Shaping a minibinder for a sensory transduction regulator

How can a small helical protein cover exposed tryptophans while also suiting the charged side chains around them? That is the problem posed by this site on a sensory transduction regulator from Alphaproteobacteria. The binder has 66 residues and faces the site with two helices and a loop. All structures and binding effects here are computed, not measured, and may be mistaken.

Target sequence: MTAVSVEHAASTHNPLDILEEIVAANEWAFDRVNEEEMVVEITGRWCDYRLFFMWQSEVSAMQFSCQFDMKVPGPRRVSVSELLGEVNPKLWLGHFDVCPDQATPMFRQTTLLRGARGASSEQLEDLVDIALAECERFYPAFQFVIWGGKTAQEAVAAAILDTVGEA

Starting binder: SEELNRVRREVIRALQRLFDRVYRRPPGSGEHRGVFAAFEAGFAEFLRVEEDEEGLRRLLAAVRAV

Co-folded model of the target and the binder:
Amino acid sequence: MTAVSVEHAASTHNPLDILEEIVAANEWAFDRVNEEEMVVEITGRWCDYRLFFMWQSEVSAMQFSCQFDMKVPGPRRVSVSELLGEVNPKLWLGHFDVCPDQATPMFRQTTLLRGARGASSEQLEDLVDIALAECERFYPAFQFVIWGGKTAQEAVAAAILDTVGEA
Amino acid sequence: SEELNRVRREVIRALQRLFDRVYRRPPGSGEHRGVFAAFEAGFAEFLRVEEDEEGLRRLLAAVRAV
Repeated sequence: MTAVSVEHAASTHNPLDILEEIVAANEWAFDRVNEEEMVVEITGRWCDYRLFFMWQSEVSAMQFSCQFDMKVPGPRRVSVSELLGEVNPKLWLGHFDVCPDQATPMFRQTTLLRGARGASSEQLEDLVDIALAECERFYPAFQFVIWGGKTAQEAVAAAILDTVGEA
Repeated sequence: SEELNRVRREVIRALQRLFDRVYRRPPGSGEHRGVFAAFEAGFAEFLRVEEDEEGLRRLLAAVRAV
């Protein structure tokens, strides 16, 4: 690598620095665990969501998840997996999953930033807004499956009907 | 409203505790059936009153009493 690489050597700015400004401006509780990890707590309609942001500097990617305050017991795991198959095709961004360590439903999205200077504040705000909206919309479907023993199709149908009253 | 959301979250937490009690017991035990019935009734009522703060407050008290 020589003088020519100066223009190509710019590393991607850590998006968590911009995210911290956004989180502070919204007065959300947060913990900047280290340079590459942040945890944010956002109170929603159903629960307090825990949002995890992890910067993978070696590959210039930000991993994001938004976890429900809910556990999936072993006997319900297959039914929840079926629910993921019904819900995820309806999402235009991200996907739902179950955290293997905590057995917690979560929304996940990984953002690739290689070749960019970093993420814009608009990108980060949109990610948080979309994740919360999808979690708010589908949290009842997880309740219907886990608590109500509904099939995935029944749970999604019931969750869509329940959100009609918000308009 | 923030207060409606707070009471709703508290009801959900209370129902989760009943669900956990049911989950820890084998199906068919007598105590399991009583708690299971209370959980099912509580969840059904939650769905009916989830936008009604006073309904949620009454439900919260009833679920906690189980």

Each mutant is made from, and compared with, the template, meaning the best design so far. Mutations are always in the binder, and target residues are identified as such.

1. What effect do Ile12Leu and Tyr23Asn have on binding? An unfavourable one: predicted binding suffers. In the template's first helix, Ile12 rests against target Trp46 and Trp147, and Tyr23 against target Pro73 and Pro75. The mutant cannot be placed reliably. Altered branching at 12 or a small polar residue at 23 may loosen the packing, but their effects cannot be separated.

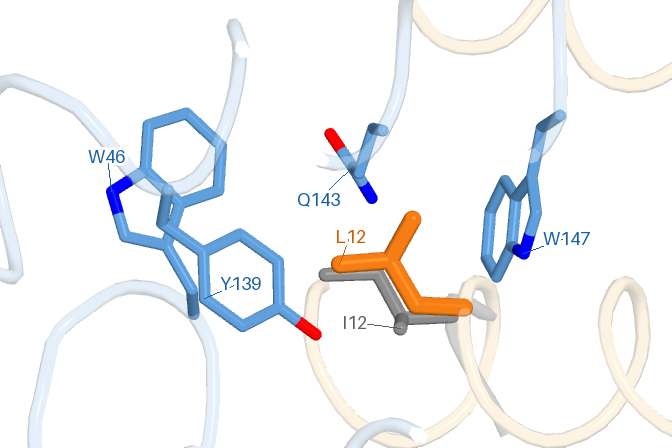
Ile12Leu laid onto the template's pose near target Trp46 and Trp147, with the old side chain gray, the new one orange and target residues blue. Here and below, any dashes link polar atoms that lie close in one sampled model; the text follows the consensus of the predictions, so the two can differ.

2. Is the Glu51Asp mutant predicted to bind more strongly? No, it appears comparable, and the template stays. Glu51, in the binder's loop, forms a salt bridge with target Arg45 but lies near the similarly charged target Glu166. Aspartate keeps the charge on a shorter arm and may preserve that balance, though the mutant's pose is uncertain.

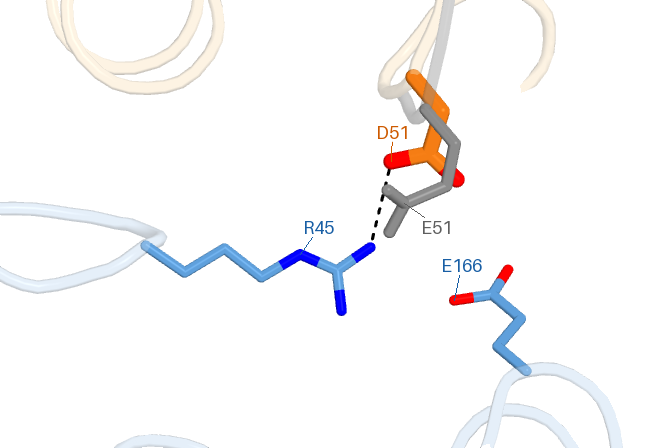
Glu51Asp beside target Arg45 and Glu166.

3. Does Tyr23Val raise, lower or preserve binding? It is predicted to preserve it, and is not carried forward. Tyrosine reaches target Pro73 and Pro75, whereas the smaller valine makes no lasting contact. This suggests that the ring's packing on the prolines contributes little.

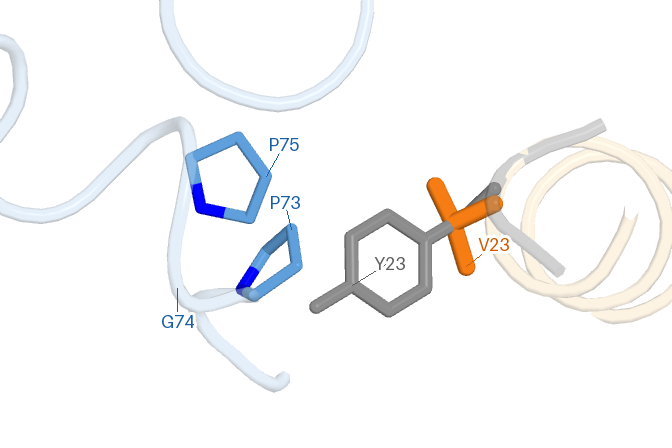
Tyr23Val near target Pro73, Gly74 and Pro75.

4. Is binding lower or higher after Arg13Met and Phe43Glu? Lower, by prediction. Arg13 only grazes target Asp48 and Asp69, while Phe43, in the second helix, lies against target Gln143 and Trp147. No dependable pose emerges. Burying a carboxylate against tryptophan would plausibly be costly, although losing the arginine's charge may also matter.

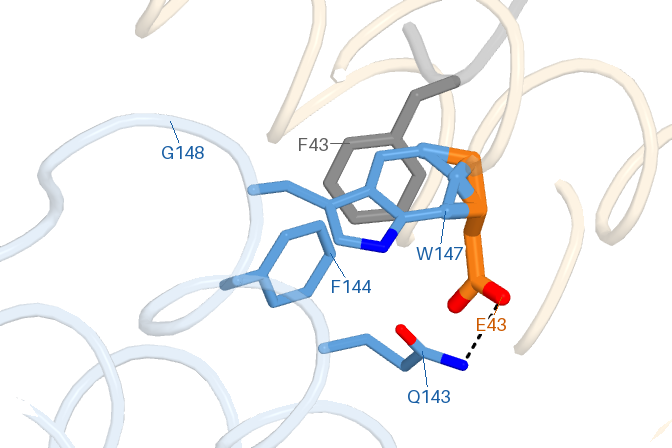
Phe43Glu with target Gln143, Phe144 and Trp147.

5. How does Glu50Lys affect binding? Very favourably: predicted binding improves greatly, and this mutant becomes the template. In the binder's loop, Glu50 touches target Trp46 but sits close to the negative charge of target Asp162. Lysine keeps the tryptophan contact and forms a salt bridge with that aspartate. Turning repulsion into attraction is the likely source of the gain.

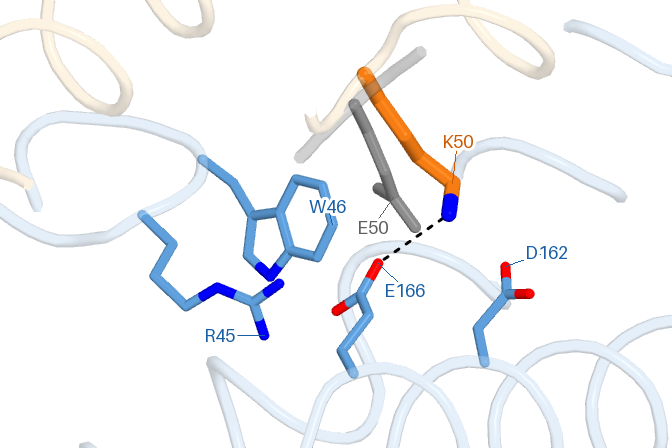
Glu50Lys among target Arg45, Trp46, Asp162 and Glu166.

6. Is the mutant with Asn5Gln and Tyr23Phe expected to bind more strongly? No, it appears to bind far more weakly. In the first helix, Asn5 lies against target Arg45, and Tyr23 against target Pro73 and Pro75. Adding a methylene and removing a hydroxyl are mild changes, and with no trustworthy pose, the contacts do not explain so large a loss.

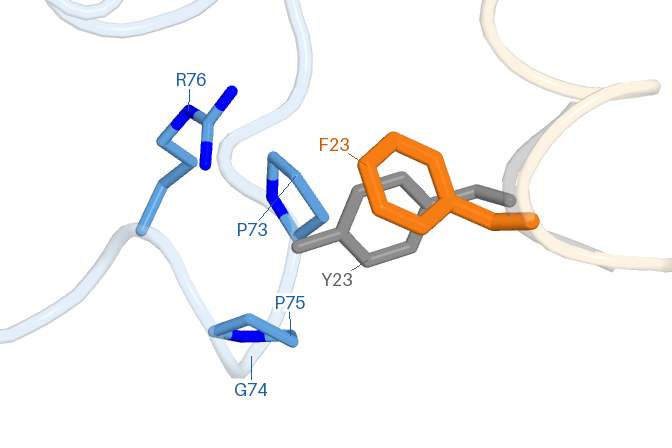
Tyr23Phe laid onto the template's pose near target Pro73 and Pro75.

7. Do Ile12Val and Lys50Glu together raise, lower or preserve binding? They lower predicted binding sharply, leaving the pose unresolved. Valine trims a side chain that touches target Trp46, and glutamate puts a negative charge back where Lys50 pairs with target Asp162. Given mutant 5, that reversal probably explains much of the loss, so the valine's effect remains unknown.

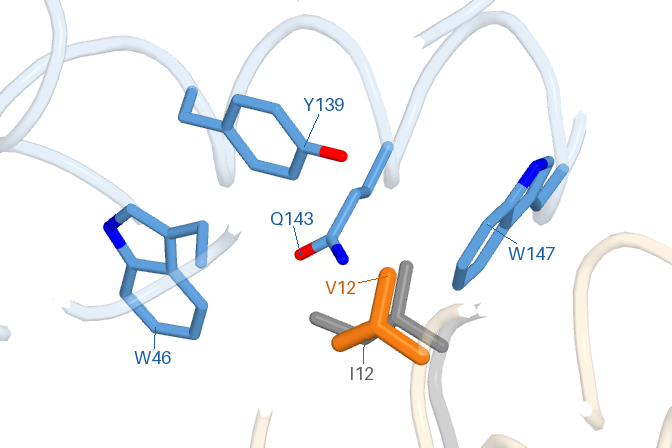
Ile12Val with target Trp46, Tyr139 and Trp147.

8. Is binding lower or higher after Phe46Tyr? Much lower, as computed. Phe46, in the binder's second helix, makes only glancing contact with target Trp46 and Gln143. Tyrosine adds just a hydroxyl, yet the mutant has no reliable placement. Those faint contacts offer no clear reason.

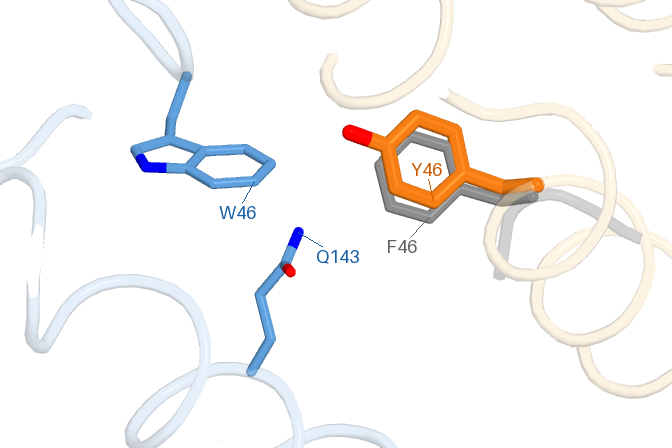
Phe46Tyr laid onto the template's pose beside target Trp46 and Gln143.

9. What do Arg13Tyr and Phe39Val do to binding? Predicted binding suffers badly. In this template, Arg13 forms salt bridges with target Asp48 and Asp69, and Phe39 in the second helix leans on target Trp147. The new arrangement is uncertain, but tyrosine cannot supply the positive charge and valine has less reach than phenylalanine. Either could be responsible.

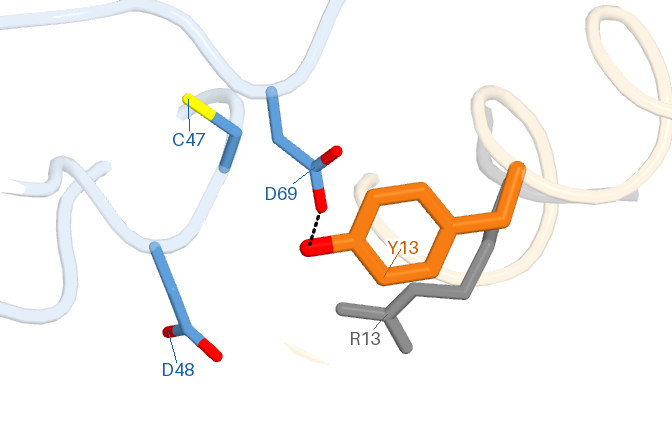
Arg13Tyr near target Cys47, Asp48 and Asp69.

10. Are Asn5Asp and Asp52Asn predicted to strengthen binding? No, the mutant appears to bind much more weakly. Asn5 contacts target Arg45, while Asp52 in the binder's loop has no consistent partner on the target. An aspartate near arginine might seem attractive, so these contacts do not account for the result, and there is no firm pose to consult.

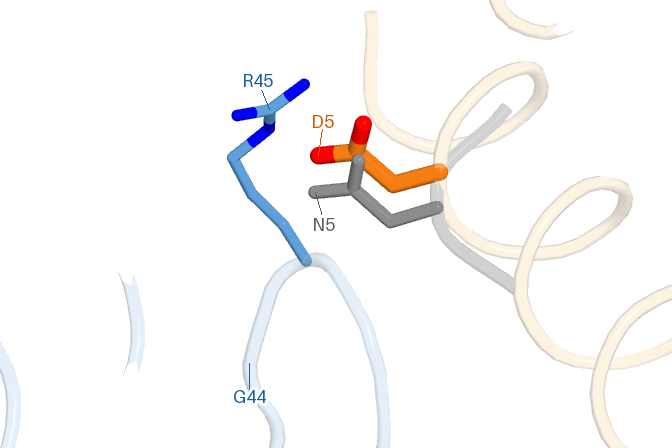
Asn5Asp beside target Gly44 and Arg45.

11. Does combining Phe36Asp with Phe46Tyr raise, lower or preserve binding? It raises predicted binding, and both mutations join the template. Position 36, in the second helix, has no stable target contact before or after, and Tyr46 brushes target Trp46 and Gln143 as phenylalanine does. Elsewhere, binder Ile12 gains contact with target Tyr139. Only Asp36 distinguishes this from mutant 8, so it changes the outcome when Tyr46 is present, perhaps indirectly through how the helices settle. Its effect alone is untested.

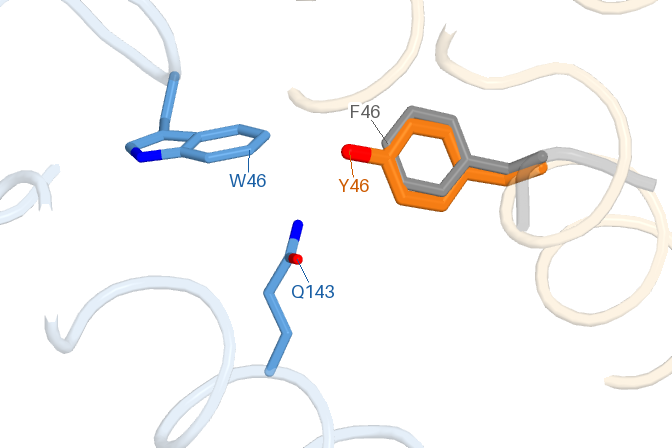
Phe46Tyr with target Trp46 and Gln143.

12. Is binding lower or higher with Asp20Gly and Phe43Met? It is predicted to be far lower. Asp20 has no regular contact with the target, while Phe43 fits against target Gln143, Trp147 and Gly148. With the mutant's position in doubt, the reasons are tentative: glycine may destabilise the first helix, and flexible methionine may be a poor substitute for a flat ring.

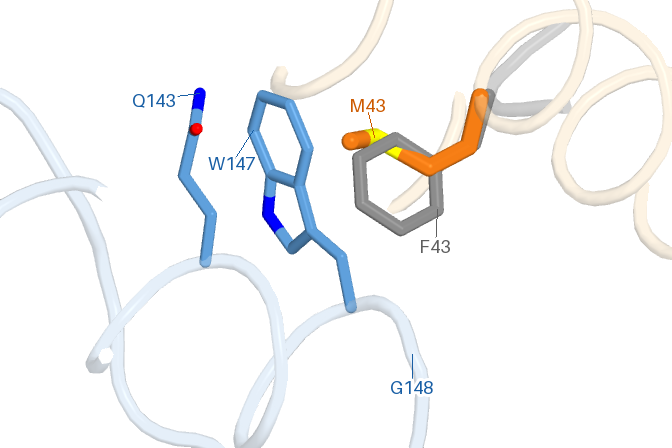
Phe43Met laid onto the template's pose against target Gln143, Trp147 and Gly148.

13. What is the effect of Arg8Phe with Arg9Gln? Strongly unfavourable: modelled binding falls steeply. In the first helix, Arg8 lies on target Trp46, while Arg9 nestles against target Thr43, Trp46 and Cys47 and hydrogen-bonds to the backbone of target Gly44. No convincing pose is found. Long, positive side chains that donate hydrogen bonds may suit this target loop, but neither arginine is tested separately.

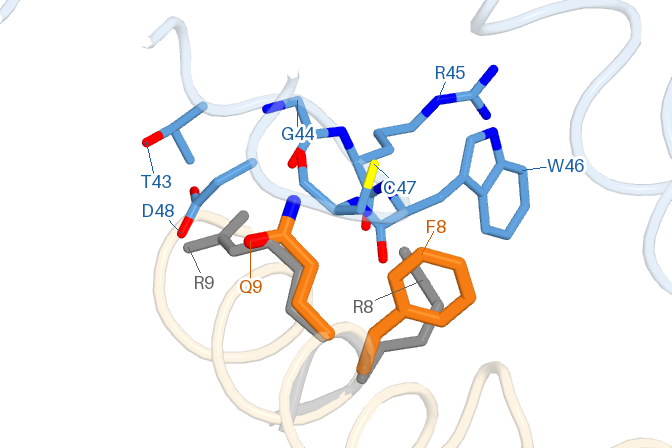
Arg8Phe and Arg9Gln laid onto the template's pose along target Thr43 to Asp48.

14. Is the Leu15Phe mutant predicted to bind more strongly? No, it appears to bind more weakly. Both side chains reach target Trp147 from the first helix. In the mutant, Arg9 gains contact with target Arg45, Phe43 meets target Phe144, and Asp36 forms a salt bridge with target Arg76, but Phe39 loses target Trp147. The larger ring may crowd Phe39 away, at a cost the new contacts do not repay.

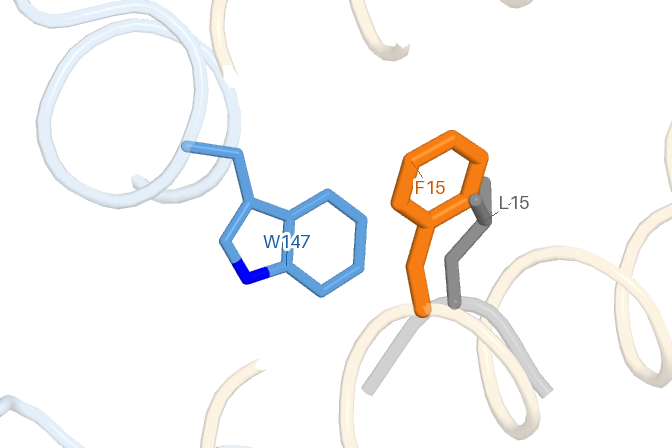
Leu15Phe against target Trp147.

15. Do Tyr23Leu and Arg24Ala raise, lower or preserve binding? They raise computed binding, and both are kept. Leu23 holds on to target Pro73 but gives up target Pro75, and neither residue at 24 steadily touches the target. Farther along the first helix, Arg8 gains a hydrogen bond to the backbone of target Arg45. Leucine and alanine both suit helices and may help this one seat itself, though neither can be credited alone.

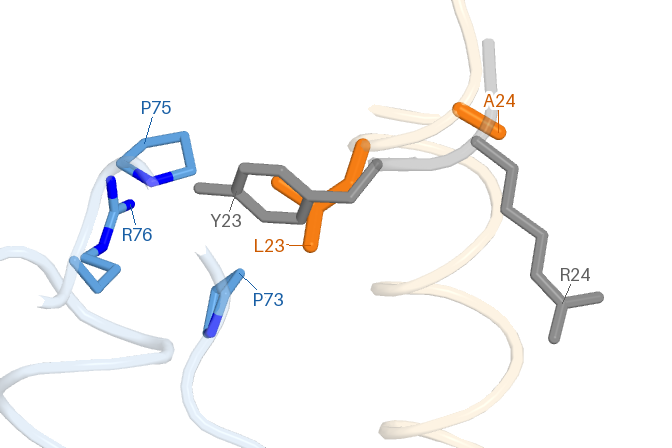
Tyr23Leu and Arg24Ala near target Pro73, Pro75 and Arg76.

16. Is binding lower or higher after Arg9Pro and Glu51Leu? Far lower in the prediction, with no settled pose. Arg9 lies along target Thr43, Trp46 and Cys47 and hydrogen-bonds to the backbone of target Gly44, while Glu51 pairs with target Arg45. Proline cannot make that hydrogen bond and may distort the helix, and leucine cannot form a salt bridge. Both could contribute.

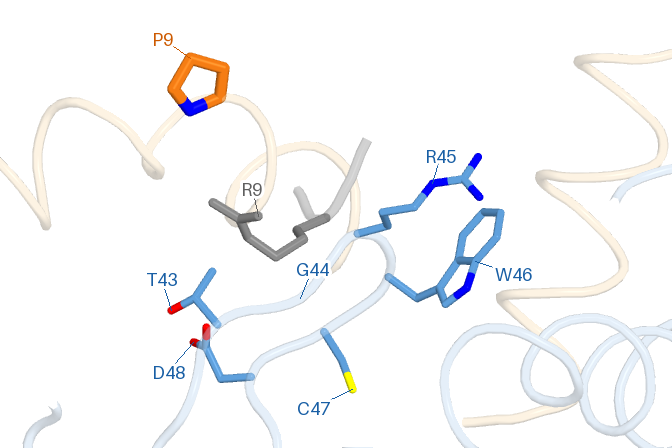
Arg9Pro laid onto the template's pose along target Thr43 to Asp48.

The best design overall is mutant 15, which carries Tyr23Leu, Arg24Ala, Phe36Asp, Phe46Tyr and Glu50Lys. It is predicted to bind far better than the starting binder, and its interface is modelled with confidence.

Final binder: SEELNRVRREVIRALQRLFDRVLARPPGSGEHRGVDAAFEAGFAEYLRVKEDEEGLRRLLAAVRAV

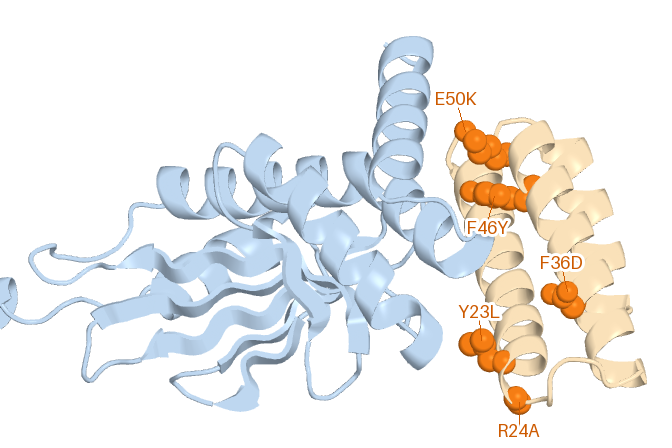
The final complex, with the target pale blue, the binder pale orange and side chains that differ from the start as orange spheres.

What does this target want from a binder? The predictions favour a nonpolar cradle around target Trp147, built from binder Ile12, Leu15, Phe19, Phe39 and Phe43, with a hydrogen bond from Gln16. At its edges, Leu47 meets target Phe144 and Leu23 meets target Pro73. Position 23 does not seem to need an aromatic ring.

Around that core, they favour complementary polar groups. The clearest case is a positive residue at binder position 50, facing target Asp162. The best design also pairs Arg13 with target Asp48 and Glu51 with target Arg45, while Arg8 and Arg9 cover target Trp46 and hydrogen-bond to the backbone of its loop.

The predictions argue against an acid at binder position 50, a bulky ring at 15, and Tyr46 without Asp36. Replacing the interface arginines, Asn5, Ile12, Phe39 or Phe43 also looks risky, although that evidence comes only from paired mutations.